Scientist: How does a binder grip a surface where aromatic rings lie among lysines and arginines? It has to cover oily patches while accommodating positive charge.

The target is a DUF1905 domain-containing protein: MSEIVRFAAPLLHWELGDFAGLGYVSITGEAEEAIRGHELMRRLELGKRRGFGSVKVNVSLGDSRWSTSVFPQKEGGWFLPVKKAIQRAEGLEEGDLLEIELELL

The starting minibinder, our baseline, has 64 residues: MNIEDFDIKEIILRLIEILLKNGMKSDPKADLIIDDLDEDDREILIDYTMDFVEDVLRKKRKKQ

Computed backbone of the complex, before any changes:
């Protein structure tokens, strides 16, 4: 049974030296907790962690829909990769508040 | 050396390494490396970083 998580968060860019500009969303708060609970349930069902403990998701943002994973961050929370192609299609810039729906898989 | 064959792949691997070190950590006591990703997540990160690199190159051509 798929779980749906909805939240709003700003579009961020990684501060990675020469590679500054990789776009992502950091997921915290209630959405973070929902994803964490889902990952734990999958881990218990499977008897092992999937890779680094990521969670596969289907993403809806504006008119764009795609599949990816959310990845655990070292300080807590999850990061959701947002490709430049999506940013261009949706007219997004760093700092824009994004309304995101995830279907947790 | 061909950009398509080596420099782009090297850049992608460097980006993934930086993301793993600075952004992701499923176990604070373990070093995260690309070989520890499952196949699907590796493909996701390669595609994500390649998309970024292609965007950078596209913008450079436009400025010339």
């Amino acid at each position: 049974m798929s779980e749906i998580v909805r939240f709003a968060a700003p579009l961020l860019h990684w501060e990675l030296g020469d590679f500054a500009g990789l776009g992502y969303v950091s997921i915290t708060g209630e959405a973070e907790e929902a994803i964490r609970g889902h990952e734990l349930m999958r881990r218990l069902e499977l008897g092992k962690r999937r890779g680094f403990g990521s969670v596969k998701v289907n993403v809806s943002l504006g008119d764009s829909r795609w599949s990816t994973s959310v990845f655990p961050q070292k300080e807590g929370g999850w990061f959701l990769p947002v490709k430049k192609a999506i940013q261009r299609a949706e007219g997004l810039e760093e700092g824009d508040l994004l309304e995101i729906e995830l279907e947790l898989l | 050396m061909n950009i398509e064959d080596f420099d782009i792949k090297e850049i992608i691997l460097r980006l993934i390494e930086i993301l793993l070190k600075n952004g992701m950590k499923s176990d604070p006591k373990a070093d995260l490396i690309i070989d520890d990703l499952d196949e699907d997540d590796r493909e996701i990160l390669i595609d994500y970083t390649m998309d970024f690199v292609e965007d950078v190159l596209r913008k450079k051509r436009k400025k010339q």

Colleague: All structures here are computed, and every verdict on binding is a prediction from them, not a measurement.

Scientist: Binder Ile18 touches target Phe19. Binder Asp41, on helix 3, pairs with target Arg50, hydrogen-bonds to Ser54 and Ser69, and touches Phe71. Is I18R/D41I a gain-of-affinity change?

Colleague: No, predicted affinity falls. The binder shifts, Arg18 finds no steady partner, and Ile41 meets target Phe52 and Phe71. Losing aspartate's polar bonds may be the cost.

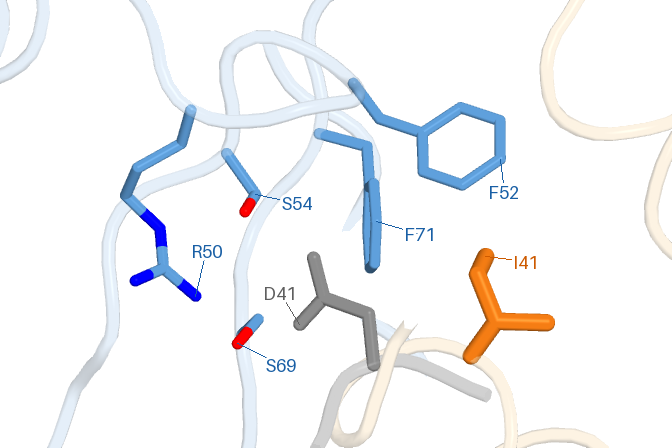
D41I, old side chain gray and new orange, with target Arg50, Ser54, Ser69 and Phe71 in blue. Only one of the repeated predictions is pictured each time, with dashes for its possible hydrogen bonds; a bond that most other predictions lack is treated as absent in the text.

Scientist: Binder Asp51 hydrogen-bonds to the backbone of target Lys84 and Ala85, and binder Arg58 sits near target Arg88. Changing both with Asp41, what would you expect from D41Q/D51Y/R58D?

Colleague: Expect much weaker binding. No reliable placement emerges, perhaps because two sets of polar bonds are disturbed together.

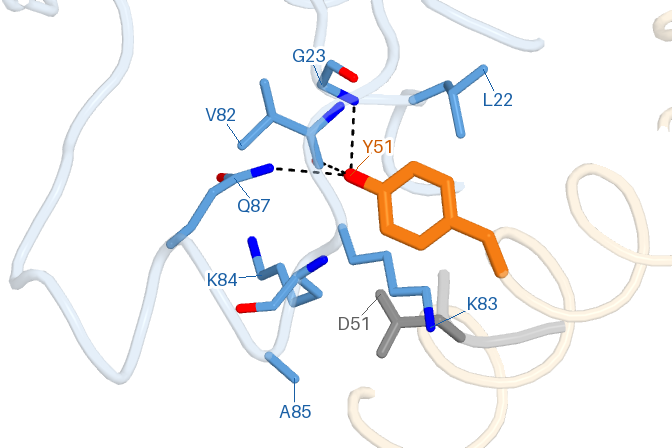
D51Y beside target Lys83, Lys84 and Ala85.

Scientist: Binder Gly23, in a loop, grazes target Trp14 and Lys74, while binder Asp55 pairs with target Arg88. Does G23Q/D55W enhance binding?

Colleague: No, predicted binding is essentially unaltered. Gln23 contacts target Trp14, Phe79 and the Lys74 backbone, possibly offsetting the lost salt bridge.

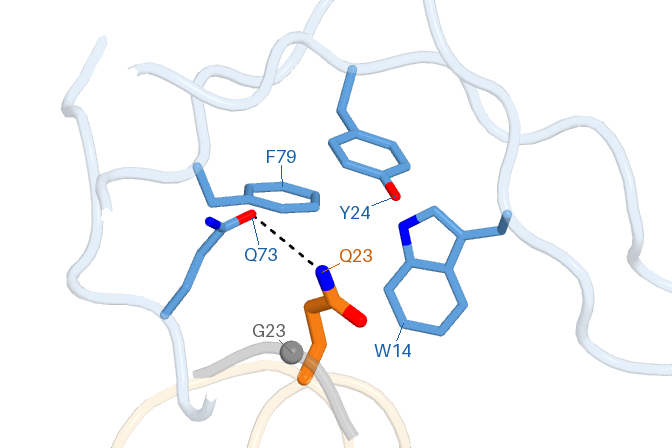
G23Q near target Trp14 and Phe79.

Scientist: Binder Leu37 rests on target Phe52, and binder Leu45 on target Phe71. With Asp55 also replaced, is binding up, down or flat after L37I/L45Y/D55T?

Colleague: Down, as modelled. Tyr45 reaches both rings, but the binder shifts, Ile37 loses steady contact and Thr55 lacks the salt bridge. Those losses may dominate.

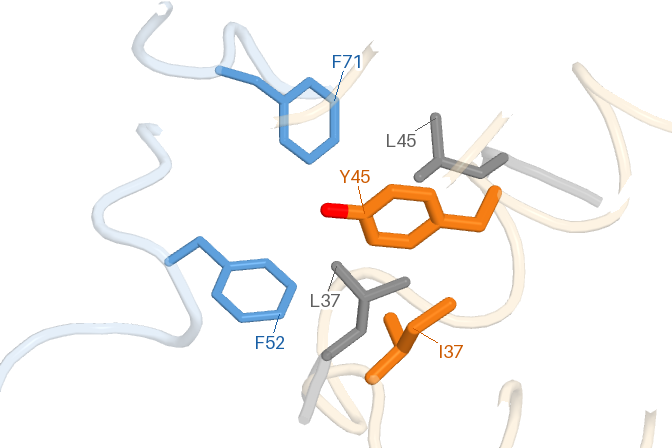
L45Y and L37I with target Phe52 and Phe71.

Scientist: Binder Leu20 touches target Phe52, and binder Ile44 lies across target Thr68, Ser69 and Phe71. Binder Tyr48 nestles against target Leu22 and Pro81 through Lys83, hydrogen-bonding to the target's Gly23 backbone. Does L20Y/I44W/Y48L give better affinity than the baseline?

Colleague: No, far poorer predicted affinity, with no dependable binding arrangement. Leucine lacks tyrosine's ring and hydroxyl, which may contribute.

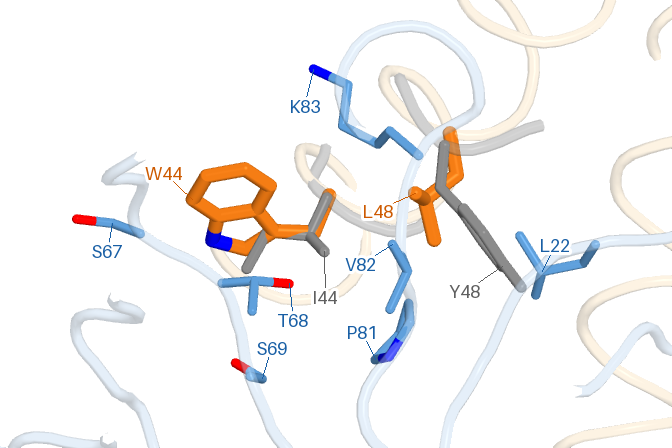
Y48L and I44W near target Leu22, Thr68 and Pro81.

Scientist: Binder Ile11 has no steady partner, Lys21 brushes target Lys74, and the binder's Phe52 covers target Ala20 through Leu22 and Lys84. Would I11L/K21W/F52E mature affinity?

Colleague: No, computed affinity stays flat. In a shifted pose, Leu11 and Glu52 meet target Phe19, and Trp21 leans on target Lys74. Glu52 also bonds to the target's Gly21 backbone, perhaps compensating for the missing ring.

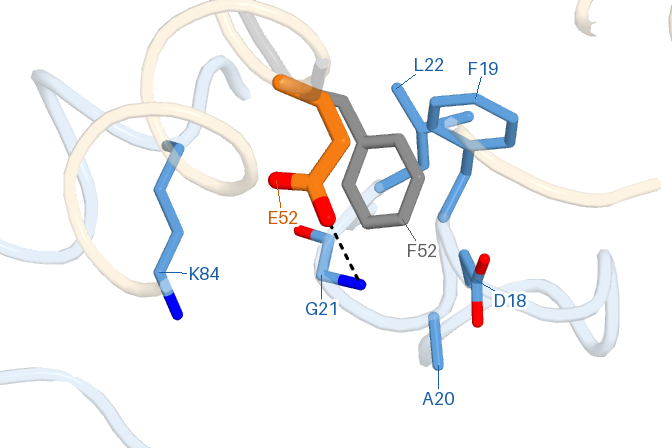
F52E beside target Phe19, Gly21 and Leu22.

Scientist: Return to the binder's lightly engaged Gly23, and its Leu45 on target Phe71. Is G23Q/L45M a gain-of-affinity change?

Colleague: No, predicted affinity is about unchanged. Met45 preserves the hydrophobic contact, and Gln23's backbone bond to target Lys74 apparently adds little.

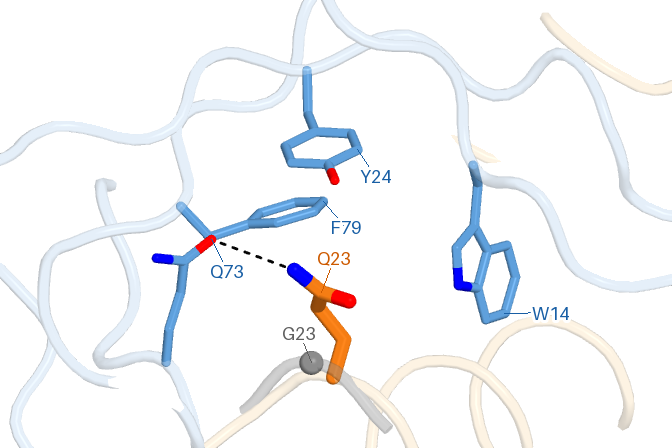
G23Q with target Trp14, Gln73 and Phe79.

Scientist: What would you expect from I18M/G23S, replacing that glycine and the isoleucine on target Phe19?

Colleague: Expect roughly unchanged binding. Met18 touches target Leu16 instead, probably an even hydrophobic trade, while Ser23 only skims the surface.

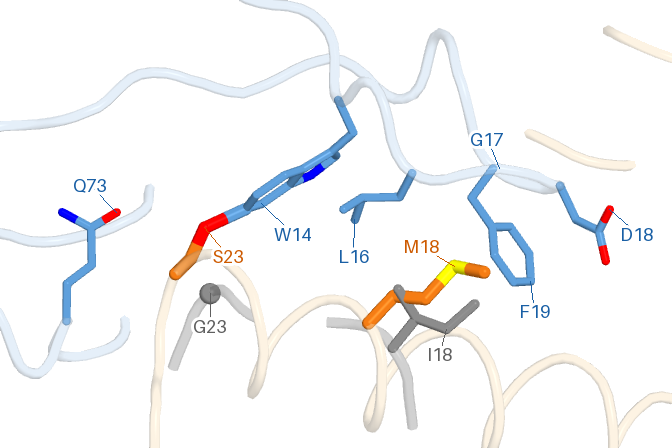
I18M and G23S near target Leu16, Phe19 and Gln73.

Scientist: Does L20V/Y48K enhance binding? It alters the leucine on target Phe52 and the tyrosine against target Pro81.

Colleague: No, it sharply reduces predicted binding, leaving the placement uncertain. Losing tyrosine's fit is a plausible cause, and lysine would bring positive charge near target Lys83.

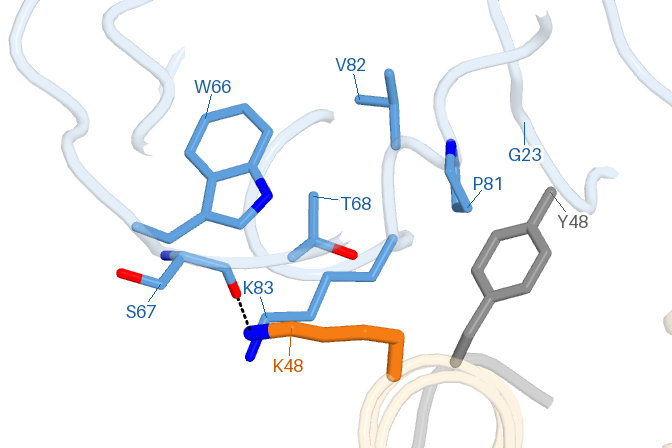
Y48K beside target Gly23, Pro81 and Lys83.

Scientist: Binder Leu15 touches target Phe19, binder Ser26 has no steady contact, and Asp41 holds its polar network. Up, down or flat after L15E/S26M/D41N?

Colleague: Down, by prediction. Glu15 still touches target Phe19, and Met26 stays unengaged. Asn41 keeps both serine bonds but loses the salt bridge to target Arg50, suggesting that charge matters, though this mutant doesn't isolate it.

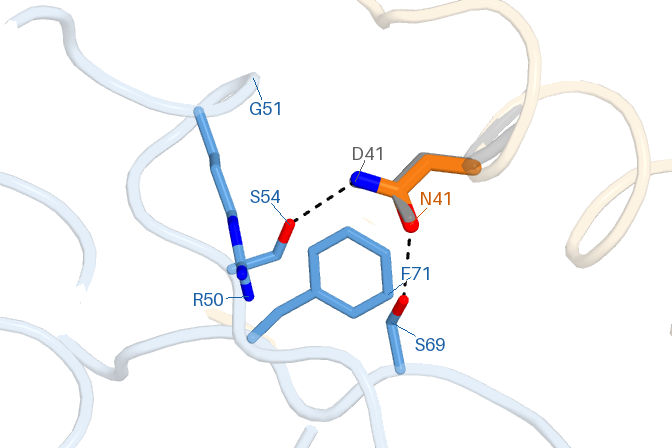
D41N with target Arg50, Ser54 and Ser69.

Scientist: Binder Lys25 grazes target Pro72 and Lys74, and binder Asp47 pairs with target Lys83. Does K25L/D41A/D47E, again replacing Asp41, beat the baseline's affinity?

Colleague: No, modelled affinity is far poorer, and no convincing complex forms. Alanine can make none of Asp41's side-chain polar bonds, a likely contributor.

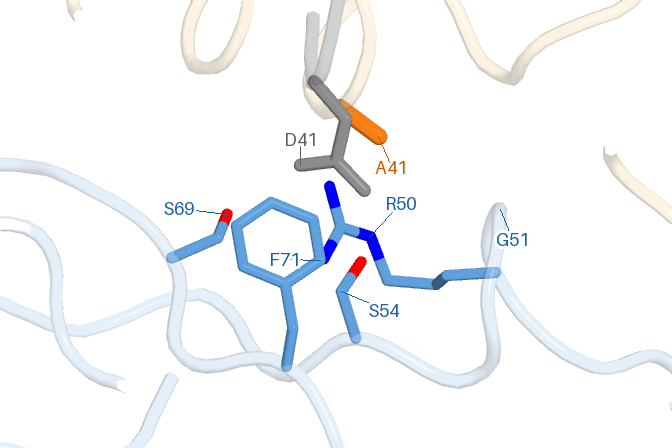
D41A near target Arg50, Ser54 and Ser69.

Scientist: Would G23P/F52N mature affinity? It replaces the peripheral loop glycine and the ring covering target Ala20 through Leu22.

Colleague: No, predicted affinity stays level. Pro23 has no steady contact, while Asn52 touches target Phe19 and Leu22. A shift brings binder Ile8 and Ile11 onto target Phe52, possibly balancing losses elsewhere.

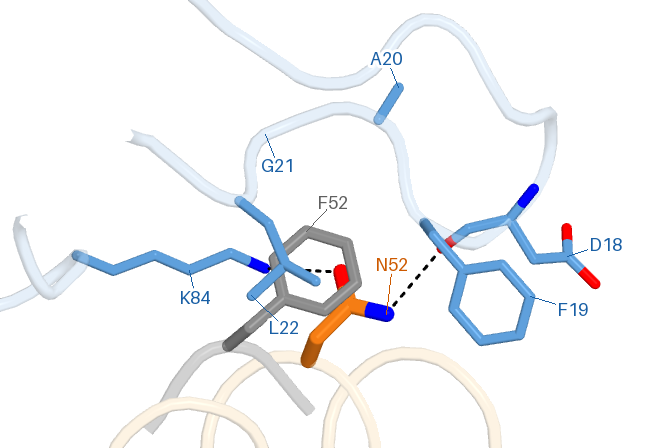
F52N beside target Phe19 and Leu22.

Scientist: Binder Asp40 pairs with target Lys56, while binder Lys59 sits near the like charge of target Lys84. Is D40E/K59M a gain-of-affinity change?

Colleague: No, computed affinity hardly moves, although the pose does. Glu40 keeps the salt bridge and Met59 reaches target Phe19. The contacts don't explain why removing the repulsion brings no gain.

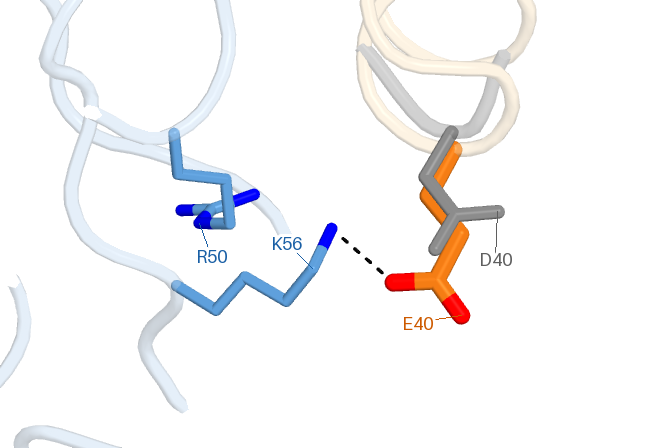
D40E with target Arg50 and Lys56.

Scientist: What would you expect from I44N/Y48Q, putting amides where the binder covers the target strands around Thr68 and Pro81?

Colleague: Expect much weaker binding, with no trustworthy pose. Small polar groups probably cannot replace that hydrophobic cover.

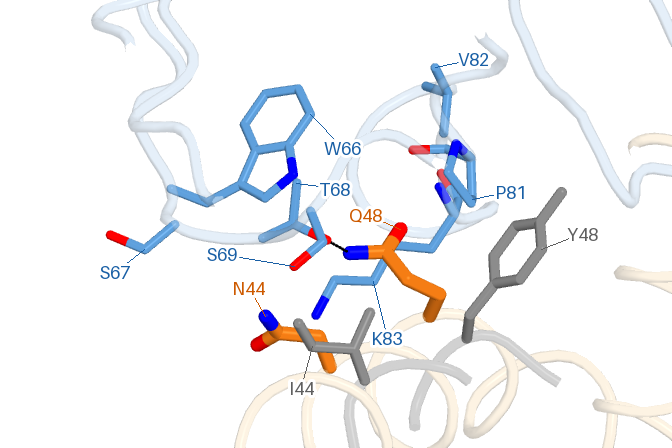
Y48Q and I44N near target Thr68, Ser69 and Pro81.

Scientist: Binder Asn22 brushes target Leu16 and Lys74. Does N22Q/D41H/Y48S, which also replaces the partners of target Arg50 and Pro81, enhance binding?

Colleague: No, it reduces predicted binding. The binder docks differently, with His41 on target Gly51 and Phe52, Ser48 on target Phe71, and Gln22 unengaged. Asp41 and Tyr48 may help set the original orientation.

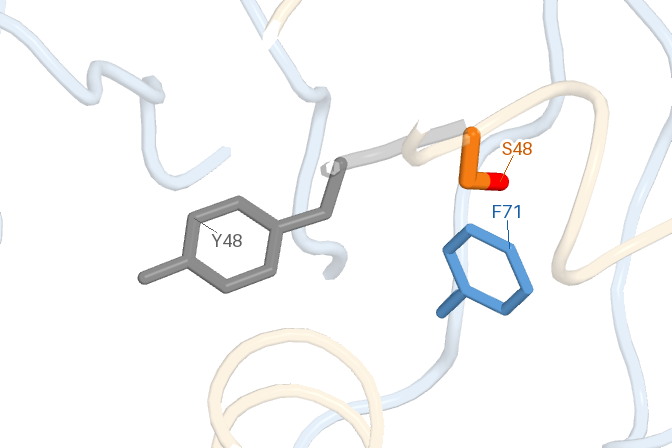
Y48S near target Phe71, with the old binder laid onto the new pose.

Scientist: Binder Ile8, on helix 1, lacks a steady partner. Binder Asp36 touches target Phe52, and binder Asp38 pairs with target Arg50. Up, down or flat after I8P/D36E/D38E?

Colleague: Up, by prediction, so this mutant becomes the baseline. The binder shifts, and Pro8 settles against target Phe71, Pro72, Gln73 and Phe79. Glu36 stays on target Phe52, while Glu38 touches target Arg50 and trades the salt bridge for a bond to the target's Gly51 backbone. Proline's ring plausibly suits the aromatic patch, but no mutation can take sole credit.

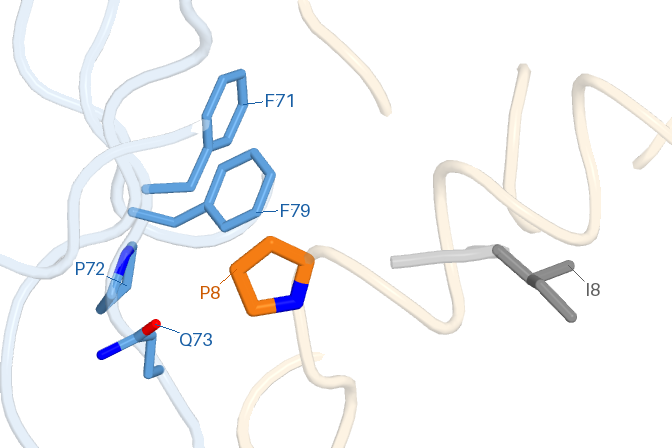
I8P with target Phe71, Pro72, Gln73 and Phe79, the old binder laid onto the new pose.

Scientist: In this baseline, binder Phe6 touches target Phe52, and binder Asp51 pairs with target Arg88. Does adding F6M/D51E give better affinity?

Colleague: Yes, better predicted affinity, and both mutations stay. Met6 keeps the contact, while Glu51 retains the salt bridge and also lies against target Lys84. Glutamate's reach or methionine's flexibility may improve the fit.

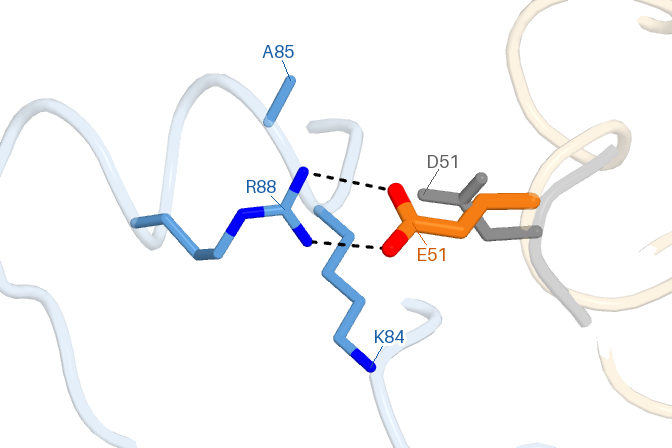
D51E beside target Lys84, Ala85 and Arg88.

Scientist: Which design comes out best overall?

Colleague: The one carrying F6M/I8P/D36E/D38E/D51E, predicted to be far better than the start, with a confidently modelled interface: MNIEDMDPKEIILRLIEILLKNGMKSDPKADLIIDELEEDDREILIDYTMEFVEDVLRKKRKKQ

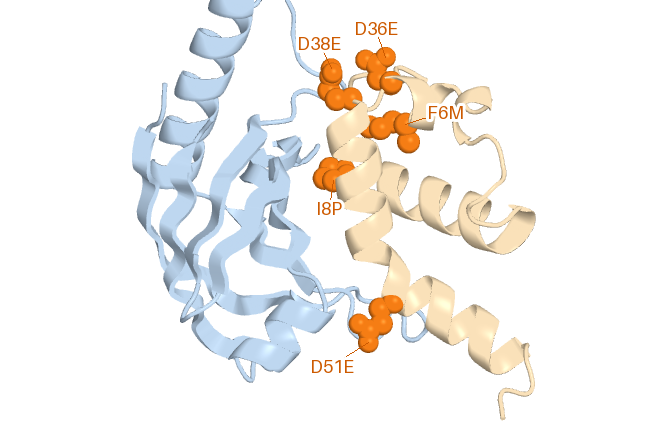
The final complex, target pale blue and binder pale orange, with side chains that differ from the start as orange spheres.

Scientist: So what does this target want from a binder?

Colleague: The predictions favor two anchors on helix 3: aspartate at 41 for target Arg50, Ser54 and Ser69, and tyrosine at 48 to cover target Leu22 and Pro81 and bond to the Gly23 backbone. Every mutant replacing either fares worse, though always with other mutations present.

They also favor nonpolar side chains on the target's rings: binder Pro8 and Leu45 on target Phe71, binder Met6, Ile11 and Leu37 on target Phe52, and binder Ile12 and Leu13 on target Trp14. Acids at binder positions 40, 47 and 51 meet target Lys56, Lys83 and Arg88. Binder positions 23 and 52 appear tolerant. Avoid neutralizing position 41 or removing the ring at 48, and don't assume that an extra peripheral contact improves predicted binding.